Scientist: What makes this site on the molybdopterin converting factor large subunit, from Eggerthellaceae, hard to bind?

Colleague: It is chemically mixed. A helix offers glutamines, alanines and a cysteine, so greasy and polar spots alternate. Beside it, loops present proline, leucine and isoleucine, a few acids, and exposed backbone groups that want hydrogen bonds. A binder has to cover the greasy parts without leaving the polar ones unsatisfied. Structures and effects alike are computed here, each effect resting on how a prediction model rates the interface; nothing is measured.

Scientist: These are the two chains, starting with the target.
Target: MTDTLAENQKDQNLLPIPILESSSAEPNMHLWLTEAKKDSLAPFVGMYLTHNGVVRATPKRIVRPESSTNNASEVEEESRKVVAVDFTYDKQKLAQALQEACAWEGVYYVRAWLNEGTVPVGDSLMYILIGADIRPHAVDALTKLVETIKTKIVTETELYHL
Starting binder, 65 residues: NMSPEDEVAYKLFLSEGAAEALKSDDIDAIREYMEMIKDDIDKDLFYKKLYMRLEIRLEKLEAEQ

Predicted starting complex, target first:
Amino acid sequence: MTDTLAENQKDQNLLPIPILESSSAEPNMHLWLTEAKKDSLAPFVGMYLTHNGVVRATPKRIVRPESSTNNASEVEEESRKVVAVDFTYDKQKLAQALQEACAWEGVYYVRAWLNEGTVPVGDSLMYILIGADIRPHAVDALTKLVETIKTKIVTETELYHL
Amino acid sequence: NMSPEDEVAYKLFLSEGAAEALKSDDIDAIREYMEMIKDDIDKDLFYKKLYMRLEIRLEKLEAEQ
């Protein structure tokens, strides 16, 4: 039973198809970077950029710039601590978004992992890895891709401590 | 001539087929996908990058024979 490593390496050479990890295991970012550098287009990459979305104890409404409280019940609700997030995503929309990101100028490698289910504070909701030729292309790609994921692909509901 | 929706579906089809060819190191399939898209590589970066990925792998496989 010695072929597990070879099978993992072969699966991870699939490009331009986006690499979507199993939701059952949180990724190892050192391994992700090692594998990205073995990709056929790795010689065109000048930087790798990663994003790790994590559950915060503070409600989203409190940290947004337009979050303001207009009444006592909203203030009381916003004082409560988040304990977990119910998190789901549309797998087909994600695959399409990753494929589109792989075609963007200067982008040569895209990998994503998204969690599913009830995710406690401190645990990861997602990881994204971008390999791009130069930093501006990497930053722009990550910003655009994460925005698309959060606004069009995922559904998240904060759960509170009672 | 292709609608935007049809082109998205076509690109997903190409991505899946080419990924399988690359995963299995199927030289004949790799060549077939390269031939299918060679006239499209100047249309946008999806086709150009897919062609580059197929070409680079094909060259390595042929050098190892």
The starting binder is the first baseline. Its helix 1 and helix 3 face the target. Ser24, on helix 1, has no steady target contact. How does predicted binding shift, if at all, with p.Ser24Gln?

Colleague: It shifts downward, so the baseline stays. The model finds no reliable position for Gln24, and Ser24 had no contact to lose. The contacts don't explain this result.

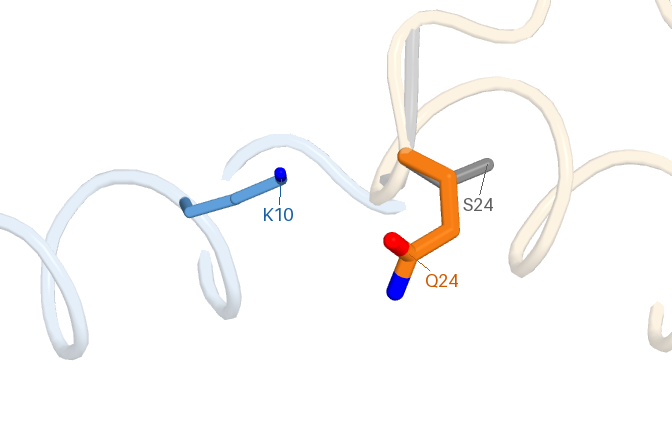
Close-up of p.Ser24Gln near target Lys10, with the old side chain gray, the new one orange and the target blue. These views use one predicted model apiece and draw its polar contacts as dashes; a bond that most other predictions lack is treated as absent in the text.

Scientist: Next is p.Ala18Ser + p.Lys23Arg, both on helix 1. Ala18 touches nothing steadily; Lys23 forms a salt bridge with target Asp11 and lies against target Leu14. Is this pair likely to hurt the predicted interaction?

Colleague: No, it is predicted to help, and this design becomes the baseline. Arg23 keeps Leu14 but gives up the salt bridge, while Ser18 still touches nothing. The whole pose shifts: Ser15 now hydrogen-bonds to the backbone of target Ile17, Ala19 meets Pro16, and Arg53 reaches Ile17. The gain may come from that resettling, but the two substitutions can't be separated.

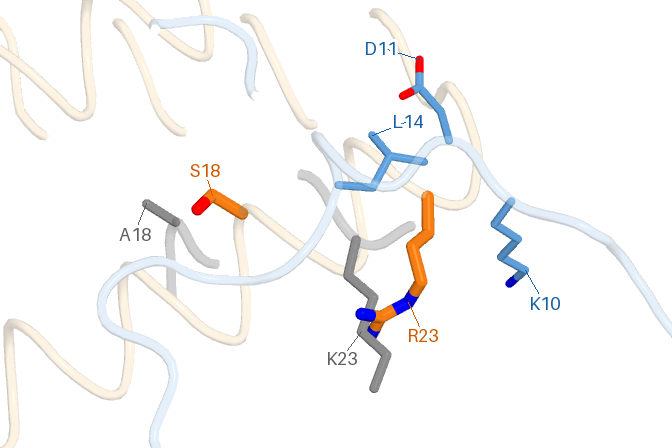
Close-up of p.Lys23Arg and p.Ala18Ser, with target Lys10, Asp11 and Leu14.

Scientist: On helix 3, Phe46 sits against target Gln99. Is predicted binding lower or higher after p.Phe46Leu?

Colleague: Much lower, so the baseline is unchanged. Leu46 has no dependable placement in the model. This substitution stands alone, so the loss belongs to position 46. Leucine is smaller and lacks the aromatic ring, which probably leaves this spot poorly covered.

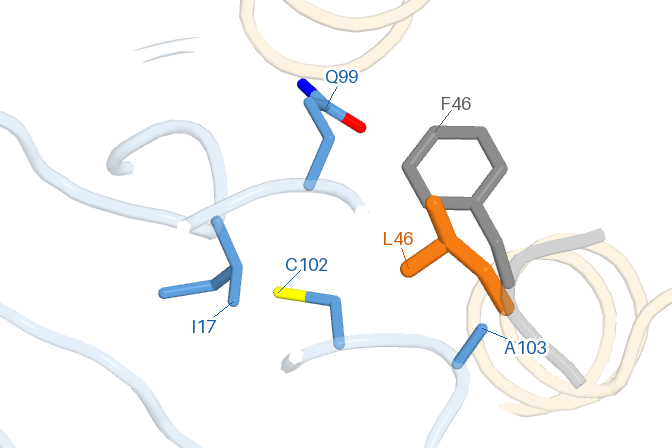
Close-up of p.Phe46Leu, with target Ile17, Gln99, Cys102 and Ala103.

Scientist: Now two positions on helix 1: Val8, which touches target Gln96, and Lys11, which touches Gln99. Classify the predicted effect of p.Val8Phe + p.Lys11Arg: enhancing, neutral or detrimental?

Colleague: Enhancing, by prediction, and it is carried forward as the baseline. Phe8 spreads over target Ala95, Gln96 and Gln99, and its backbone hydrogen-bonds with Gln99. Arg11 still rests on Gln99. The larger Phe8 surface is a plausible source of the gain, though Arg11 arrives with it and may contribute.

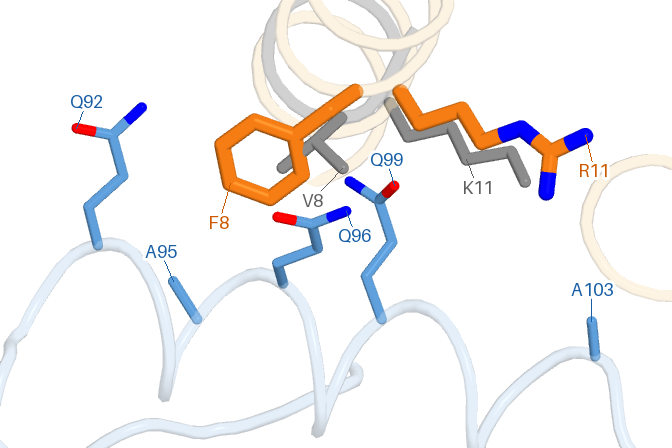
Close-up of p.Val8Phe and p.Lys11Arg, with target Gln92, Ala95, Gln96, Gln99 and Ala103.

Scientist: Leu12, one residue along helix 1, only grazes target Gln99. How does predicted binding shift with p.Leu12Gln?

Colleague: Upward, and this design is the new baseline. Gln12 also makes only slight contact with Gln99, so the contacts barely account for the gain. A polar side chain may simply suit a polar neighbour better than leucine does.

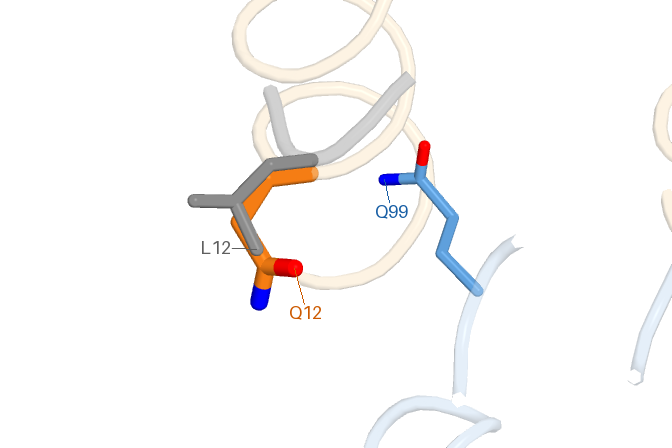
Close-up of p.Leu12Gln beside target Gln99.

Scientist: Consider p.Arg23Ala + p.Arg53Leu, one on helix 1 and one on helix 3. Arg23 hydrogen-bonds to the backbone of target Leu14 and lies against that residue. Arg53 forms a salt bridge with Asp39, hydrogen-bonds to the backbone of Tyr108, and touches Ile17 and Leu41. Is the pair likely to hurt the predicted interaction?

Colleague: Yes, severely; the baseline holds. Neither Ala23 nor Leu53 gets a trustworthy position. Neither can replace an arginine's charge or hydrogen bonds, and target Asp39 would lose its partner. The pair doesn't show which loss matters more.

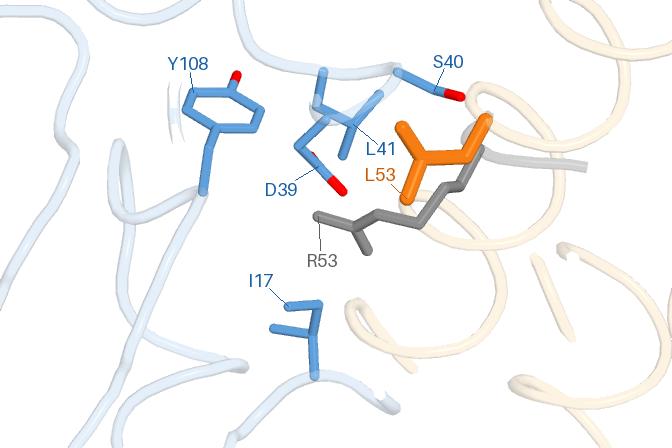
Close-up of p.Arg53Leu, with target Ile17, Asp39, Ser40, Leu41 and Tyr108.

Scientist: Then p.Ala19Ile + p.Arg23Lys, both on helix 1. Ala19 touches target Pro16, and Arg23 has the Leu14 contacts just described. Is predicted binding lower or higher?

Colleague: Far lower, so this one isn't kept. Ile19 moves to target Leu15, and Lys23 merely brushes Asp11, without the hydrogen bond to Leu14's backbone. The bulkier Ile19 may crowd a close approach, but the Arg23 change could equally be at fault.

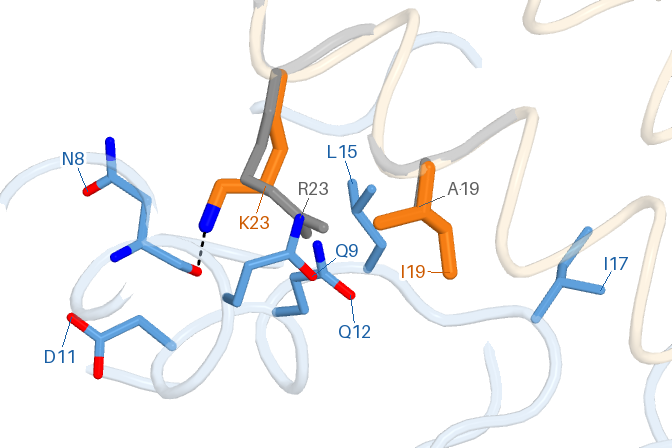
Close-up of p.Arg23Lys and p.Ala19Ile, with target Asn8, Gln9, Asp11, Gln12, Leu15 and Ile17.

Scientist: The next design has four: p.Phe13Tyr + p.Arg31Lys + p.Phe46Trp + p.Lys60Glu. Phe46 covers target Gln99 and Ala103; the other three, on helices 1, 2 and 3, have no steady contact. Enhancing, neutral or detrimental?

Colleague: Enhancing, by prediction, and it becomes the baseline. Trp46 keeps both contacts and adds Cys102. Gln12 now hydrogen-bonds to target Gln99 and Arg53 to Ser40, while Leu45 lets go of Ala103. Tyr13, Lys31 and Glu60 still touch nothing steadily. Trp46's broader aromatic surface is the likeliest contributor, but the design doesn't isolate it.

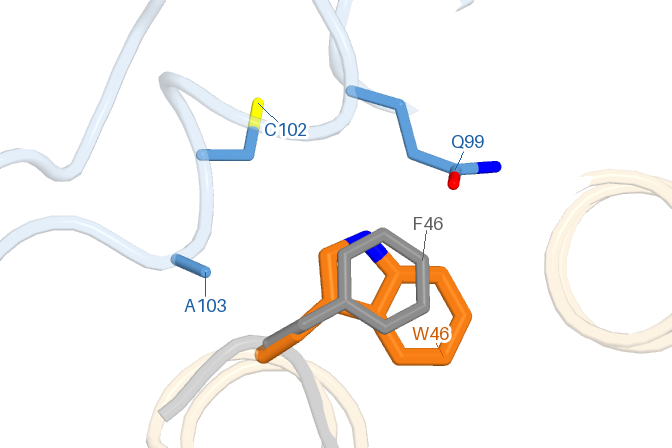
Close-up of p.Phe46Trp, with target Gln99, Cys102 and Ala103.

Scientist: Another four: p.Glu5Asp + p.Gln12Thr + p.Leu45Ile + p.Lys49Leu. Glu5 grazes target Gln96, Gln12 hydrogen-bonds to Gln99, and Leu45 touches Glu105. Lys49, on helix 3, hydrogen-bonds to the backbone of Cys102, Trp104 and Val107 and lies against Tyr108. How does predicted binding shift?

Colleague: Sharply downward, so the baseline stays. The binder adopts a different pose. Leu49 lands on target Ile17, Pro18, Ala95 and Gln99, and Ile45 on Gln92, Ala95 and Gln96, with a backbone hydrogen bond to Gln92. Asp5 and Thr12 touch nothing steadily. Leucine can't make Lys49's side-chain hydrogen bonds, a likely part of the loss, though four changes are mixed here.

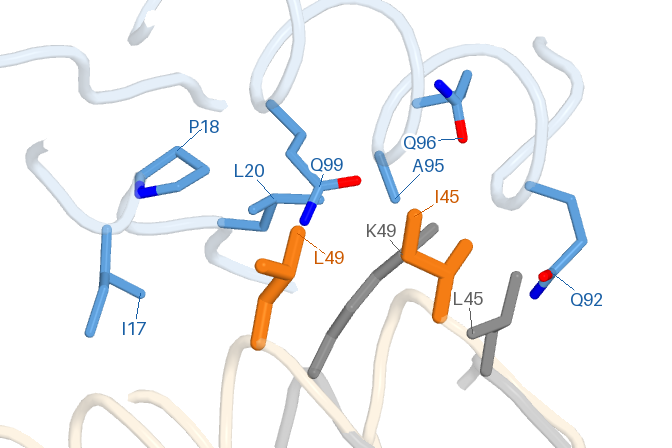
Close-up of p.Lys49Leu and p.Leu45Ile, with target Ile17, Pro18, Leu20, Gln92, Ala95, Gln96 and Gln99.

Scientist: Two helix 1 arginines change in p.Arg11Ser + p.Arg23Glu. Arg11 rests on target Gln99 and Arg23 on Leu14. Is this likely to hurt the predicted interaction?

Colleague: Yes, by a large margin, and the baseline is retained. The model can't place Ser11 or Glu23 with any certainty. Glu23 would put a negative charge in the neighbourhood of target Asp11, so repulsion is a reasonable suspicion, but Ser11 also gives up size and charge.

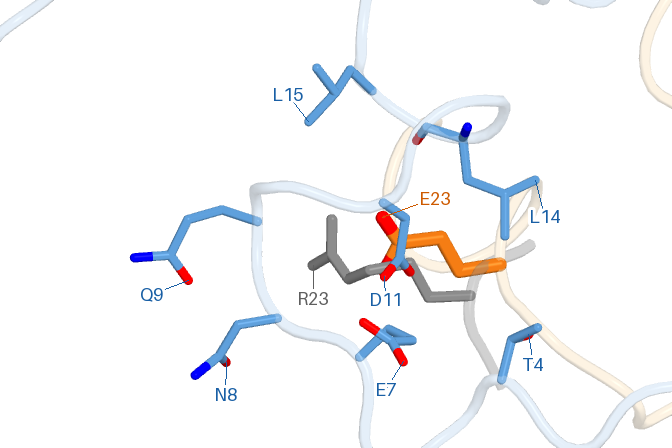
Close-up of p.Arg23Glu, with target Thr4, Glu7, Asn8, Gln9, Asp11, Leu14 and Leu15.

Scientist: Asp40, on helix 2, has no steady target contact. Is predicted binding lower or higher after p.Asp40Ala?

Colleague: Neither; it is essentially the same, and the baseline stands. Ala40 touches nothing either. Arg23's contact with target Leu14 drops out of this model, yet the prediction hardly moves.

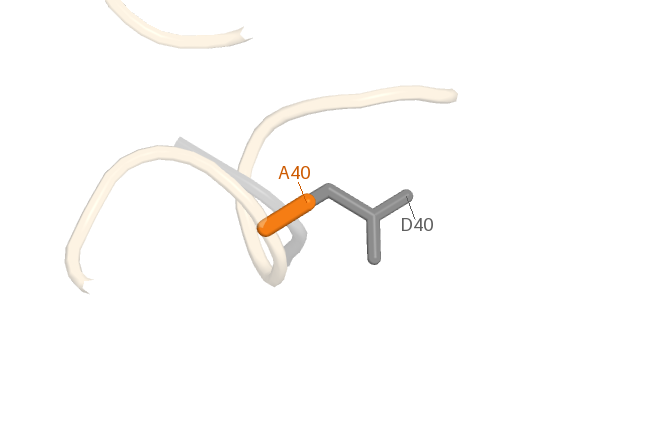
Close-up of p.Asp40Ala, where no target residue is near enough to be drawn.

Scientist: Now p.Glu5Asp alone, at the start of helix 1, where Glu5 grazes target Gln96. Enhancing, neutral or detrimental?

Colleague: Neutral, by prediction, so the baseline is kept. Asp5 gains a hydrogen bond to Gln96 without a predicted benefit. The charge is unchanged, and the new bond may be worth little here. It also makes Asp5 an unlikely main cause of the loss in the earlier four-part design.

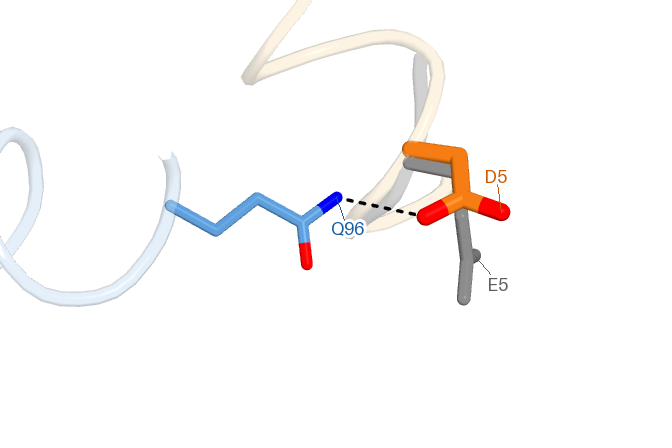
Close-up of p.Glu5Asp beside target Gln96.

Scientist: Take p.Ile27Leu + p.Arg57Gln, on helices 2 and 3. Neither old residue has a steady target contact. How does predicted binding shift?

Colleague: It doesn't, to any meaningful degree, and the baseline remains. Leu27 touches nothing, and Gln57 just reaches target Lys10. With so little contact before or after, a flat result is unsurprising.

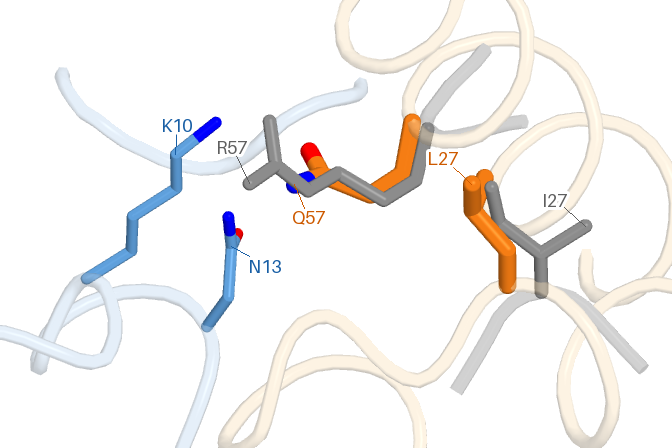
Close-up of p.Arg57Gln and p.Ile27Leu, with target Lys10 and Asn13.

Scientist: Glu64, near the end of helix 3, is also free of steady contact. Is p.Glu64Ala likely to hurt the predicted interaction?

Colleague: No, it probably stays about the same, and the baseline doesn't change. Ala64 has no steady contact either, so removing this charge seems to cost the interface nothing.

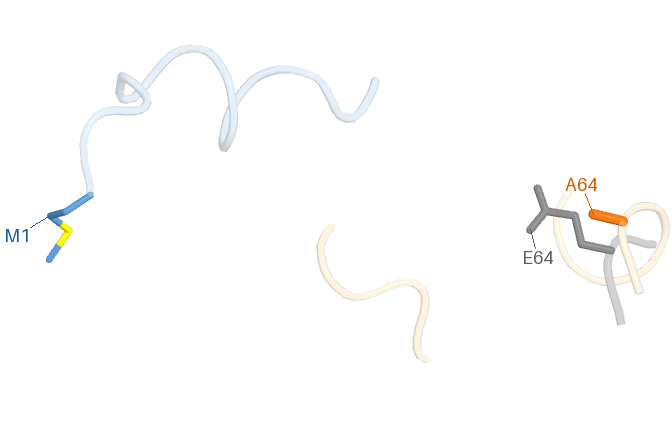
Close-up of p.Glu64Ala, with target Met1.

Scientist: Next, p.Arg11Met + p.Leu45Asp. Arg11 rests on target Gln99, and Leu45 on Glu105. Is predicted binding lower or higher?

Colleague: Much lower; the baseline stays. Met11 still covers Gln99, and Asp45 turns up against Ala103. Lys49 gains Leu41 and Ile56 gains Ser40, but Phe8 and Gln12 both lose their hydrogen bonds with Gln99, and Trp46 loses Cys102. An acid at 45, close to target Glu105, is a plausible culprit, though Met11 isn't cleared.

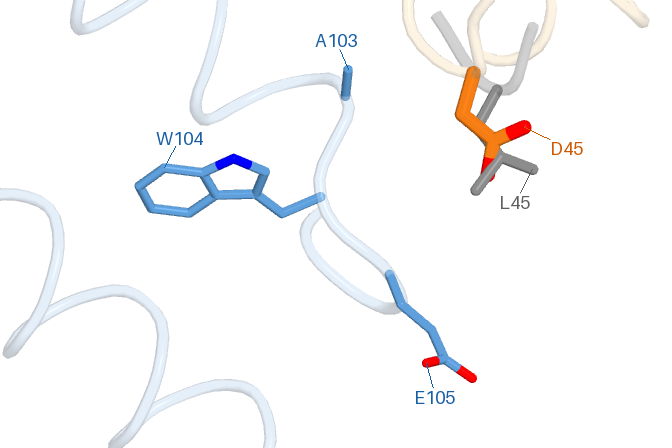
Close-up of p.Leu45Asp, with target Ala103, Trp104 and Glu105.

Scientist: And p.Arg11Tyr + p.Ser15Tyr + p.Arg23Val + p.Trp46Ile? Arg11 touches target Gln99, Ser15 grazes Pro16, Arg23 touches Leu14, and Trp46 covers Gln99, Cys102 and Ala103. Enhancing, neutral or detrimental?

Colleague: Strongly detrimental, by prediction, so the baseline is still the design that brought in Trp46. Tyr11 holds Gln99, Tyr15 gains firmer contact with Pro16 and Ile17, and Ile46 touches the same three residues as Trp46. Val23 only skims Asp11 and Leu14. Phe8's backbone hydrogen bond to Gln99 and Arg53's bond to Ser40 disappear. Losing the aromatic ring at 46 and the charge at 23 may both count, but the design can't divide the blame.

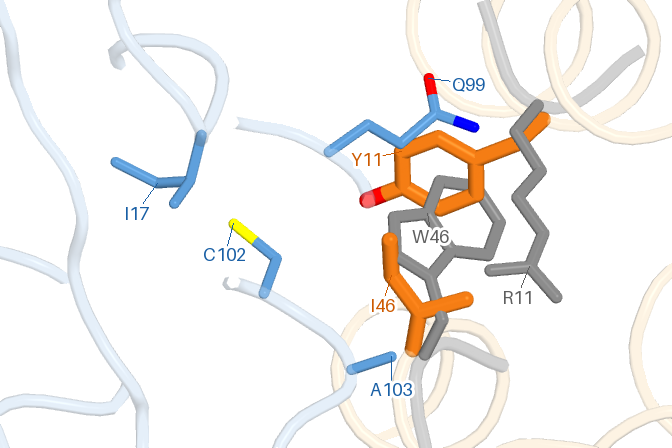
Close-up of p.Trp46Ile and p.Arg11Tyr, with target Ile17, Gln99, Cys102 and Ala103.

Scientist: So which design is the best overall?

Colleague: That same baseline, predicted to be far better than the starting binder. It carries Phe8, Arg11, Gln12, Tyr13, Ser18, Arg23, Lys31, Trp46 and Glu60.
Final binder: NMSPEDEFAYRQYLSEGSAEALRSDDIDAIKEYMEMIKDDIDKDLWYKKLYMRLEIRLEELEAEQ

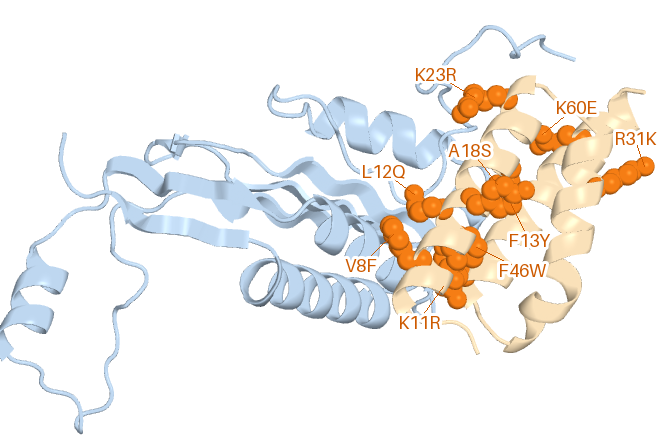
The whole final complex, with the target pale blue, the binder pale orange, and the side chains that differ from the start as orange spheres.

Scientist: What does this target want from a binder?

Colleague: The predictions favor a broad aromatic at 46, over target Gln99, Cys102 and Ala103. Leucine alone fails badly there, and isoleucine appears only in a failing combination. They also favor Phe8 along the target helix and a polar Gln12 beside Gln99.

Scientist: And the charged positions?

Colleague: Arg53 pairs with target Asp39, and Lys49 reaches the loop backbone; the one greasy replacement tried at each sits in a design that does far worse. Arginine is the favored choice at 11 and 23, again judged only from combinations. I'd avoid an acid at 23 or 45, near target acids, and be wary of bulk at 19, with the same caveat. Ser24 is best left alone, for reasons the contacts don't show. Positions 5, 40 and 64 tolerate the single changes tried, and 27 and 57 tolerate theirs together, so they offer freedom but little predicted gain.